# Side-chain substitutions in a nanobody modelled against a DUF1798 protein

The target is a DUF1798 family protein from Bacillaceae.

Target sequence: MNEYKEELLSLTNKMLQYNEEAFKRLEENKEEEPSDTFFYQQIKPYVDVFDEQVHRWSVVCERWIKDTQPKYIHKQQIETAADNLQQVVLQSFYVSSRNVRIKKMIHANKYTLTSILESFQ

Starting nanobody, numbered sequentially along the chain: QVQLQESGGGLVQAGGSLTLSCAVSGLTFKIKDMGWFRQAPGKEREFVAAITSRGGDTYYTDSVKGRFTISRDNAKNTVFLQMNSLKPEDTAVYYCAASRYSIFYRYYREPLFNYWGQGTQVTVSS

Modelled complex:
Amino acid sequence: MNEYKEELLSLTNKMLQYNEEAFKRLEENKEEEPSDTFFYQQIKPYVDVFDEQVHRWSVVCERWIKDTQPKYIHKQQIETAADNLQQVVLQSFYVSSRNVRIKKMIHANKYTLTSILESFQ
Amino acid sequence: QVQLQESGGGLVQAGGSLTLSCAVSGLTFKIKDMGWFRQAPGKEREFVAAITSRGGDTYYTDSVKGRFTISRDNAKNTVFLQMNSLKPEDTAVYYCAASRYSIFYRYYREPLFNYWGQGTQVTVSS
Repeated sequence: MNEYKEELLSLTNKMLQYNEEAFKRLEENKEEEPSDTFFYQQIKPYVDVFDEQVHRWSVVCERWIKDTQPKYIHKQQIETAADNLQQVVLQSFYVSSRNVRIKKMIHANKYTLTSILESFQ
Repeated sequence: QVQLQESGGGLVQAGGSLTLSCAVSGLTFKIKDMGWFRQAPGKEREFVAAITSRGGDTYYTDSVKGRFTISRDNAKNTVFLQMNSLKPEDTAVYYCAASRYSIFYRYYREPLFNYWGQGTQVTVSS
């Protein structure tokens, strides 16, 4: 369905944007830990919007996989990417670019998200 | 809506043990990390222990390491705090807390926890 495909592509592009923004935050020089005030004013509103989006993205992806059974994209990859995105989007406000684990997760996320977009080309 | 209900508090002699339970109900699919905080009379509420939803990694404040163990039964949506070798300074109201976020252990602070129980009193007599 066209509406179904448009929502999937839109949400997948939003996930890519969040993933890229997390990468940029990792590369920023963090002199101090985020304050409680900064958390309530900046981090929480941002993360709460993201959490709603990634949940919807997961639902739409799982429906797409069930309905179309794409050869190279499986439910487990979606679950892993959603979980990794939830970690990197929040944690990138706190950890530095030295965190190899978070960098690897960002790279893995990009691969999965890009693979979904390419499946419609 | 998420609701948290603590149980298992009470009076215990120093050196004794106590197990706290926290039942989680409602929209539990939103819950990631869970933990325990405590508030002693006249003090601010402080972090005690946390457990992640994935892998079950655990974190503790220094004063309880080696004495307290947090565990989680995801099938029953229940979190436990096993408290051993209790000391009078452990006397406090203990609060169960839940977060929608996957948090690093260094950042287990009150603002990152979205849902709170009503608290259960633990009193350790000397």

All structures and outcomes here come from computational predictions of the binding interface, not from measurements.

## Round 1: K32P and R106S

The binder's K32, in CDR1, hydrogen-bonds to target Q86, and its R106, in CDR3, forms a salt bridge with target E33. Replacing both leaves a weaker predicted binder, so the starting design stays. No reliable pose emerges. Proline cannot donate lysine's hydrogen bond and serine is short and uncharged, so contacts may be lost without compensation.

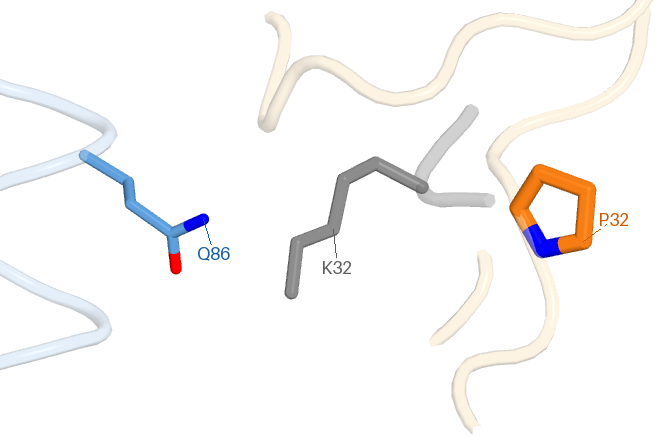
K32P beside target Q86, with the old side chain gray, the new one orange and target residues blue, as in all close-ups. The close-ups each come from a single predicted structure, whose polar contacts are dashed; the discussion ignores those that don't recur across predictions.

## Round 2: R109F, P111V and N114D

In CDR3, R109 pairs with target E33 and D36, P111 rests against target D36, F39 and Y40, and N114 makes no lasting contact. The substitutions destabilize the modelled complex and are discarded. The pose is uncertain, but a plausible cost is that phenylalanine cannot balance the acidic groups that arginine engaged.

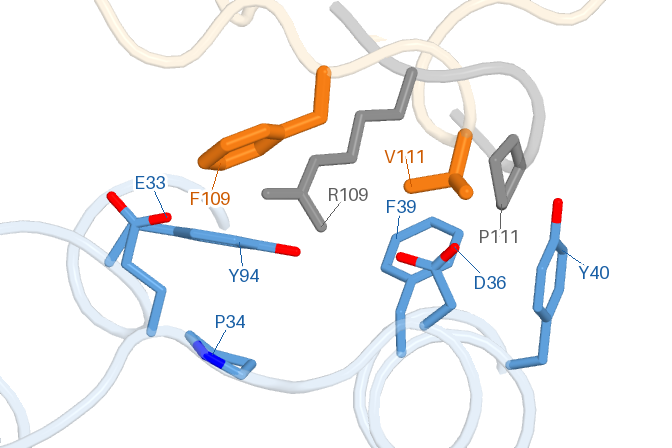
P111V and R109F near target E33, D36, F39 and Y40.

## Round 3: Y101S and Y107R

Both tyrosines are in CDR3. Y101 lies against target V47 and L90 and hydrogen-bonds to D48, while Y107 touches target E33 and Y94. Predicted affinity is greatly reduced, and neither substitution is kept. The variant cannot be placed with confidence. Serine retains a hydroxyl but lacks the ring that covers the two hydrophobic residues, which may account for part of the loss.

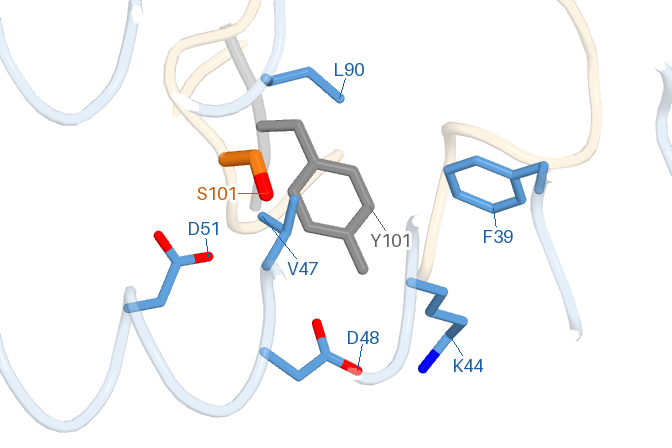
Y101S near target V47, D48 and L90, with the variant laid onto the earlier pose.

## Round 4: Y101Q, F104Y and Y107L

The same tyrosines change along with F104, a CDR3 residue resting on target Q91 and V95. This variant is dropped, since it is predicted to bind worse. It has no dependable pose. Glutamine can hydrogen-bond and leucine is hydrophobic, but each supplies only part of tyrosine's chemistry, which may be insufficient.

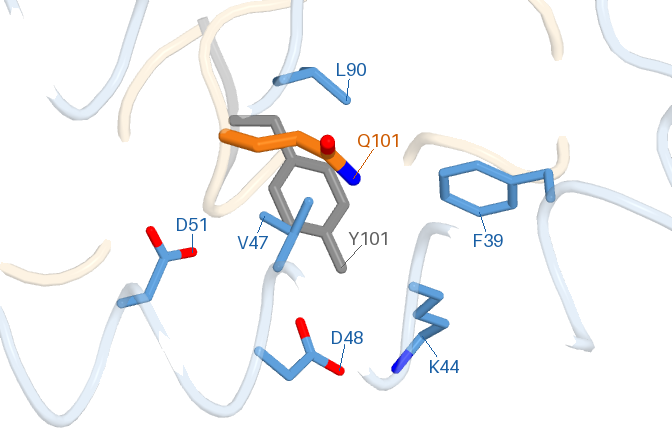
Y101Q near target V47, D48 and L90, with the variant superimposed on the earlier pose.

## Round 5: R100W, Y107F and L112V

In CDR3, R100 forms a salt bridge with target D48, Y107 meets target E33 and Y94, and L112 touches target F39. Compared with the best design so far, the variant is a much weaker predicted binder and is set aside. Its placement is unresolved. Losing the charge, a hydroxyl or some hydrophobic reach could each contribute.

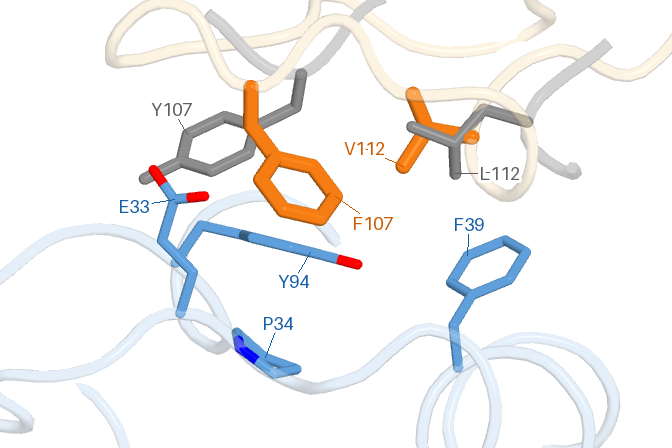
Y107F and L112V near target E33, F39 and Y94.

## Round 6: F29L, I103L and R106K

F29, in CDR1, grazes target H55. In CDR3, I103 has no consistent contact and R106 pairs with target E33. With these substitutions, contact with the target should weaken, so they are not retained. L29 and K106 hold no stable contact, and L103 only brushes target L90 and Q91. Keeping a positive charge does not preserve the salt bridge here, perhaps because lysine lacks arginine's reach and broad hydrogen-bonding group.

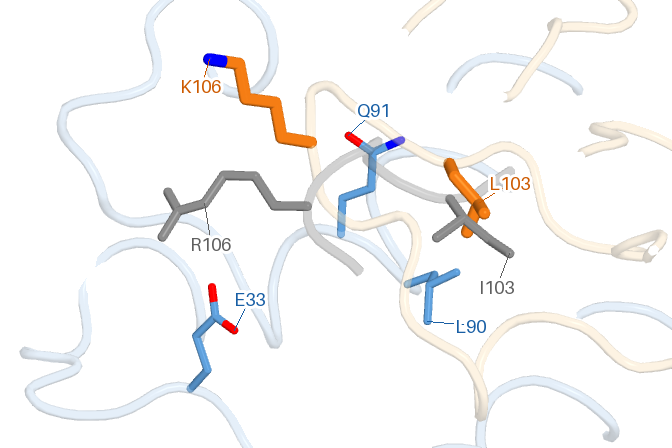
I103L and R106K near target E33, L90 and Q91.

## Round 7: R100D and S102Y

R100 pairs with target D48, and S102, also in CDR3, sits against target Q87. The two changes leave a far weaker binder in the prediction, and the starting design remains. No trustworthy pose is found. Aspartate would face the like charge of target D48, a likely penalty that obscures any effect of the tyrosine.

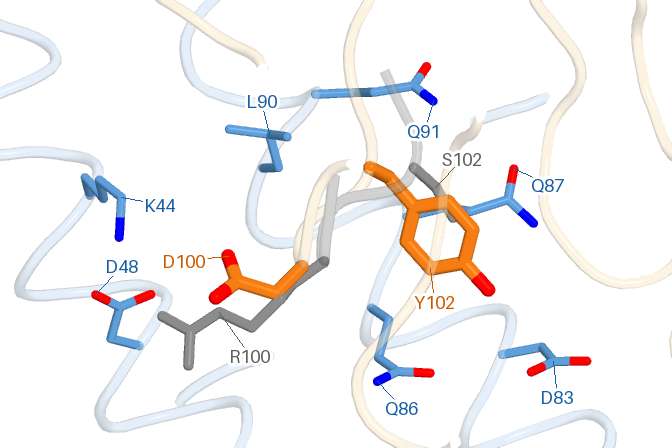
S102Y and R100D near target D48, D83, Q86 and Q87.

## Round 8: Y107D and P111V

Y107 contacts target E33 and Y94, while P111 meets target D36, F39 and Y40. The computed outcome is a less stable complex, and the pair is rejected. The binding geometry is uncertain. Aspartate removes a ring and brings negative charge toward target E33, which could explain the loss whatever valine does.

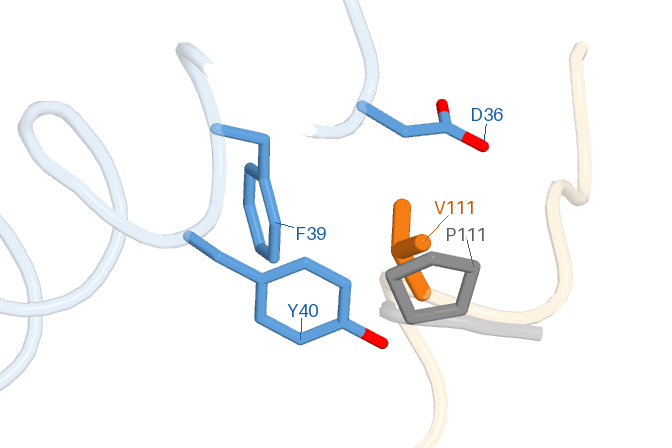
P111V beside target D36, F39 and Y40.

## Round 9: S102Y, Y105D and R106L

In CDR3, S102 touches target Q87, Y105 has no persistent contact, and R106 pairs with target E33. Predicted affinity improves, and all three substitutions enter the best design so far.

Y102 lies along the target's helical residues D83, Q86 and Q87, hydrogen-bonds to D83, and makes a backbone hydrogen bond with Q91. L106 rests against target Y94, whereas D105 only skims Q91. Nearby, the binder's R109 gains a hydrogen bond to the backbone of target P34, F104 moves from target Q91 and V95 to Q87, and Y107 stops pressing on E33.

Tyrosine probably suits this polar surface because it adds both area and a hydrogen-bonding tip, while leucine offers a hydrophobic partner to an aromatic ring. Neither can be credited alone. The salt bridge from 106 appears dispensable in this setting, and the presence of S102Y points to R100D as the liability in round 7.

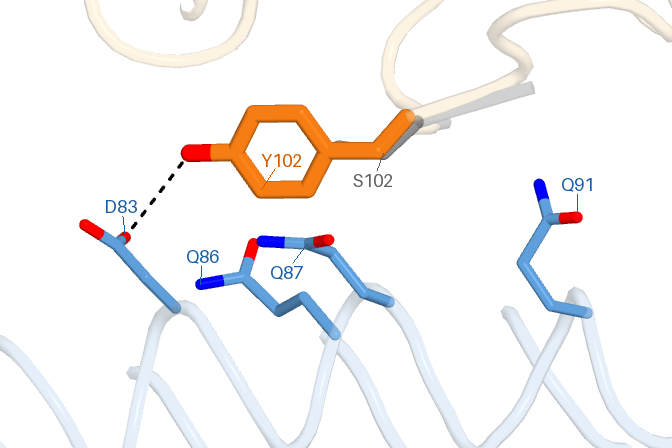
S102Y beside target D83, Q86, Q87 and Q91.

## Round 10: R54S and P111V

R54, in CDR2, lies against target D83 and forms a salt bridge with it. P111 contacts target D36, F39 and Y40. This variant is predicted to bind better and becomes the best design so far.

S54 makes no lasting contact, and V111 keeps proline's partners. The binder's L106 adds contact with target Q91, and R109 with target Y94. Valine may let CDR3 settle more closely, and Y102 may make arginine redundant at target D83, but the contributions are not separated. P111V also appeared in rounds 2 and 8, so its companions or the earlier background probably explain those losses.

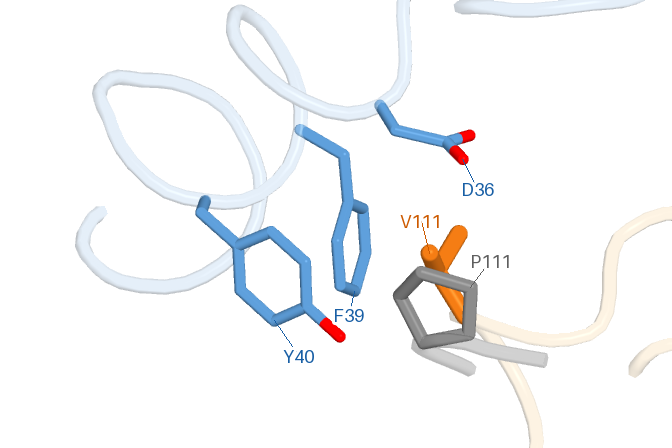
P111V next to target D36, F39 and Y40.

## Round 11: I103W, L106T and V111A

I103 lightly touches target L90 and Q91, L106 covers target Q91 and Y94, and V111 meets target D36, F39 and Y40. The variant is a much weaker modelled binder than the round 10 design, which stays.

W103 gains contact with target L90 and Y94, but T106 disengages and A111 no longer reaches target D36. The binder's F104 also leaves target Q87, and L112 leaves L90. The added ring apparently cannot offset the smaller side chains, and may itself displace its neighbours.

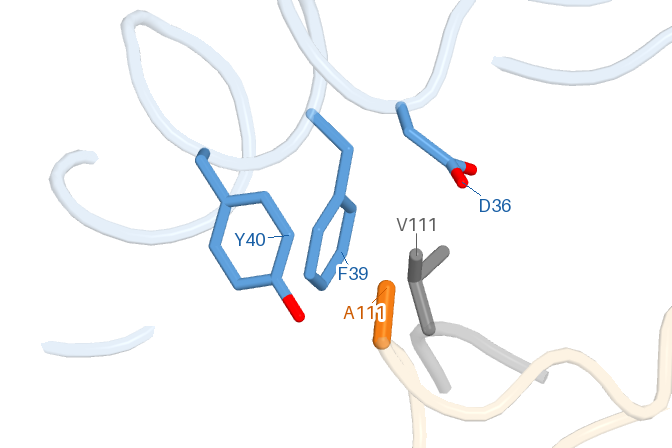
V111A beside target D36, F39 and Y40.

## Round 12: Y101M, L106V and Y108R

Y101 engages target V47, D48 and L90, and L106 touches target Q91 and Y94. Y108, also in CDR3, leans on and hydrogen-bonds to target E33. Binding is expected to weaken sharply, so nothing carries forward. No convincing pose is obtained. Methionine is hydrophobic but lacks tyrosine's ring and hydroxyl, one possible cause among the three changes.

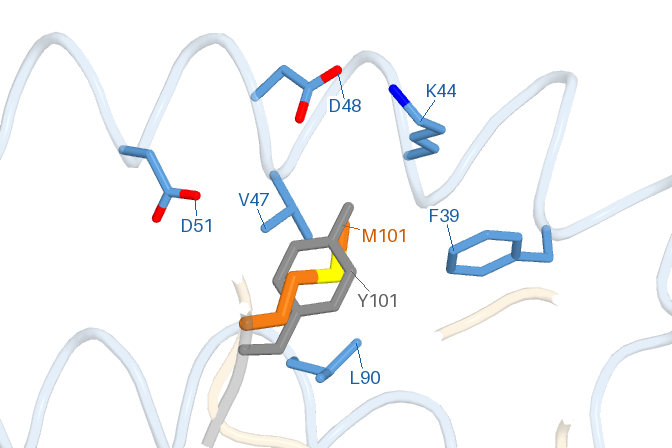
Y101M near target V47, D48 and L90.

## Round 13: I103L and F104G

I103 brushes target L90 and Q91, and F104 rests on target Q87. The substitutions leave an about equally good predicted binder, and the round 10 design is retained. L103 makes the same glancing contacts, G104 just reaches target Q91, and the binder's L112 loses target L90. Removing a whole ring at little apparent cost suggests that F104 is peripheral.

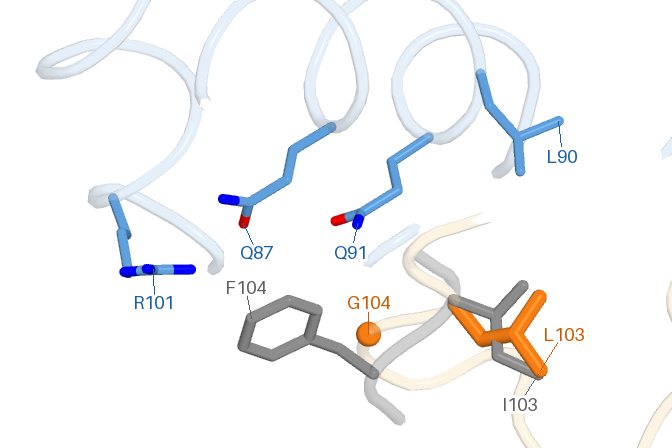
F104G and I103L near target Q87, L90 and Q91.

## Round 14: L106Y and V111I

L106 sits against target Q91 and Y94, and V111 against target D36, F39 and Y40. Enlarging both destabilizes the predicted complex, and neither change is adopted.

I111 keeps valine's partners, but Y106 only grazes target E33. The binder's Y102, F104 and L112 lose their packing against target D83, Q87 and L90, respectively. Extra bulk at either position may disturb the fit of the whole loop.

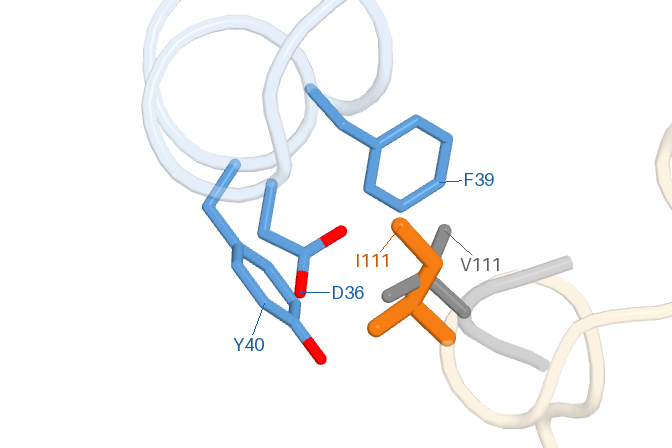
V111I beside target D36, F39 and Y40.

## Round 15: R100H, Y102N and L106Q

R100 forms salt bridges with target D48 and D51, despite the like charge of target K44 nearby. Y102 spans target D83, Q86 and Q87, and L106 touches target Q91 and Y94. Computed affinity falls steeply, and the variant is discarded.

H100, shorter and mostly neutral, scarcely reaches the aspartates. N102 keeps the hydrogen bond to target D83 but packs only against Q86, and Q106 retains only target Y94. The binder's K32 gains a hydrogen bond to target Q86, while L112 loses L90. Polar contacts seem unable to replace the lost charge pairing and coverage.

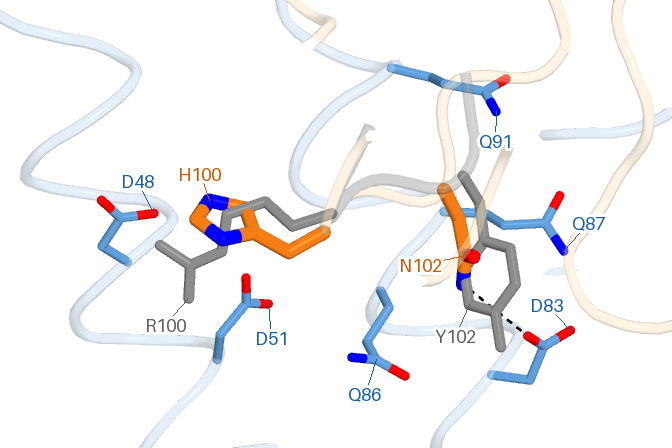
Y102N and R100H near target D48, D51, D83 and Q86.

## Round 16: Y102R, I103R and L112F

Y102 covers target D83, Q86 and Q87, I103 skims target L90 and Q91, and L112 contacts target F39 and L90. This variant is dropped, with far worse predicted binding.

R102 forms a salt bridge with target D83 but gives up the glutamines. R103 touches target Q87 and makes a backbone hydrogen bond with Q91, yet approaches the target's positively charged R101. F112 trades target L90 for Y94, while the binder's F104 and L106 lose their packing. Repulsion and lost fit probably outweigh the new salt bridge.

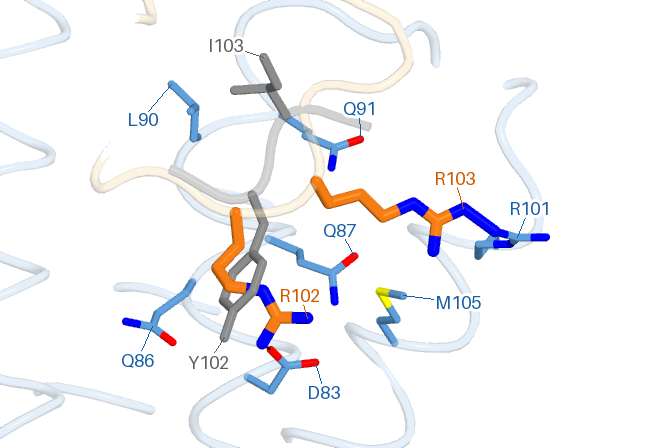
Y102R and I103R near target D83, Q87, Q91 and R101.

## Round 17: Y102D, R109V and L112M

Y102 lies along target D83, Q86 and Q87, and L112 touches target F39 and L90. R109 pairs with target E33 and D36 and also contacts P34 and Y94. Relative to the best design so far, this is a weaker predicted binder and is not kept.

The pose shifts. D102 pairs with the target's R101, M112 moves to target Q91 and Y94, and V109 disengages. New backbone hydrogen bonds form with target Q87 and Q91, but the binder's Y101 loses target V47 and D48. Without R109 as an anchor, the loop may slide into a less favorable position.

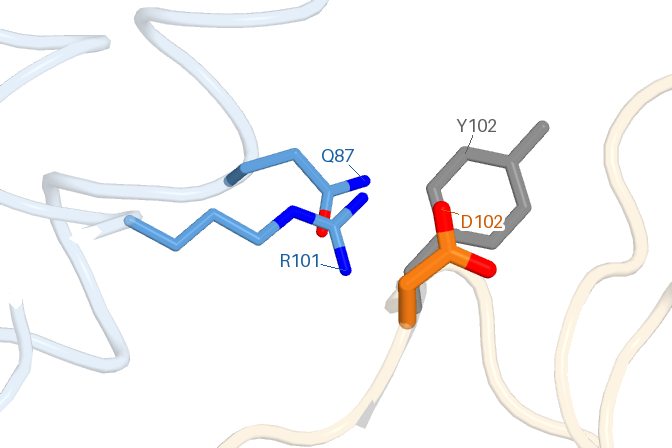
Y102D near target Q87 and R101, with the old binder laid onto the new pose.

## Round 18: Y101R and I103W

Y101 rests on target V47 and L90 and hydrogen-bonds to D48, while I103 lightly meets target L90 and Q91. With both replaced, contact with the target should weaken greatly, and the variant is rejected. Its pose remains undetermined. Arginine could in principle pair with target D48, but probably suits the hydrophobic neighbours poorly. Tryptophan may add crowding.

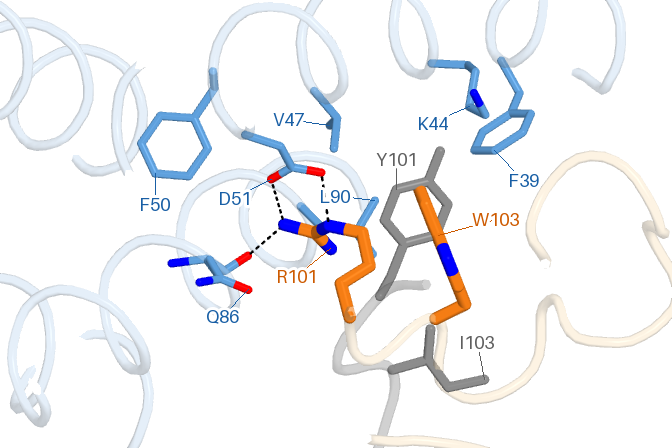
Y101R and I103W near target V47, D51, Q86 and L90.

## The resulting design

The best design overall is that of round 10, carrying R54S, S102Y, Y105D, R106L and P111V. It is predicted to bind far better than the start, with moderate confidence in the modelled interface.

Final sequence: QVQLQESGGGLVQAGGSLTLSCAVSGLTFKIKDMGWFRQAPGKEREFVAAITSSGGDTYYTDSVKGRFTISRDNAKNTVFLQMNSLKPEDTAVYYCAASRYYIFDLYYREVLFNYWGQGTQVTVSS

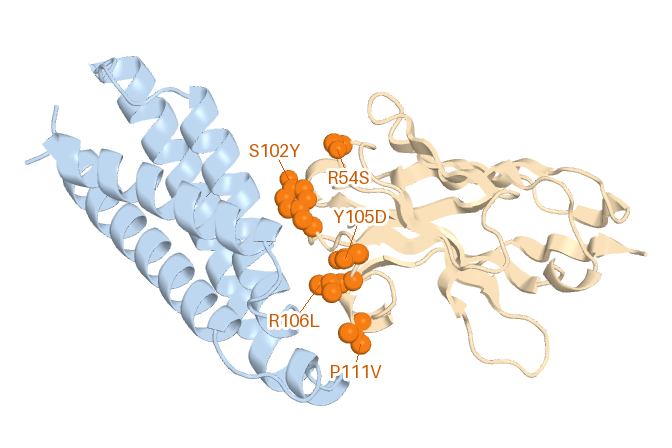
The final complex, with the target pale blue, the binder pale orange and the side chains that differ from the start as orange spheres.

## What this target wants from a binder

The predictions favor an interface carried by CDR3, although no substitution was tested alone. They favor arginine at binder positions 100 and 109, facing target D48 and D51 on one side and E33 and D36 on the other. Tyrosine suits 101, where it combines hydrophobic contact with target V47 and L90 and a hydrogen bond to D48. It also suits 102, along target D83, Q86 and Q87, and 108, against target E33.

Medium-sized aliphatic side chains complete the fit: leucine at 106 against target Q91 and Y94, valine at 111 against D36, F39 and Y40, and leucine at 112 against F39 and L90. Binder position 104 appears tolerant, and the salt bridge from 54 expendable. Y107 is best left in place, since every variant replacing it fared worse, though the final contacts do not explain why.

The predictions argue against removing the anchoring arginines or tyrosines, placing acidic side chains at 100 or 107, and putting arginine or tryptophan at 103. A new salt bridge or larger ring is unlikely to help if it costs the surrounding loop its fit.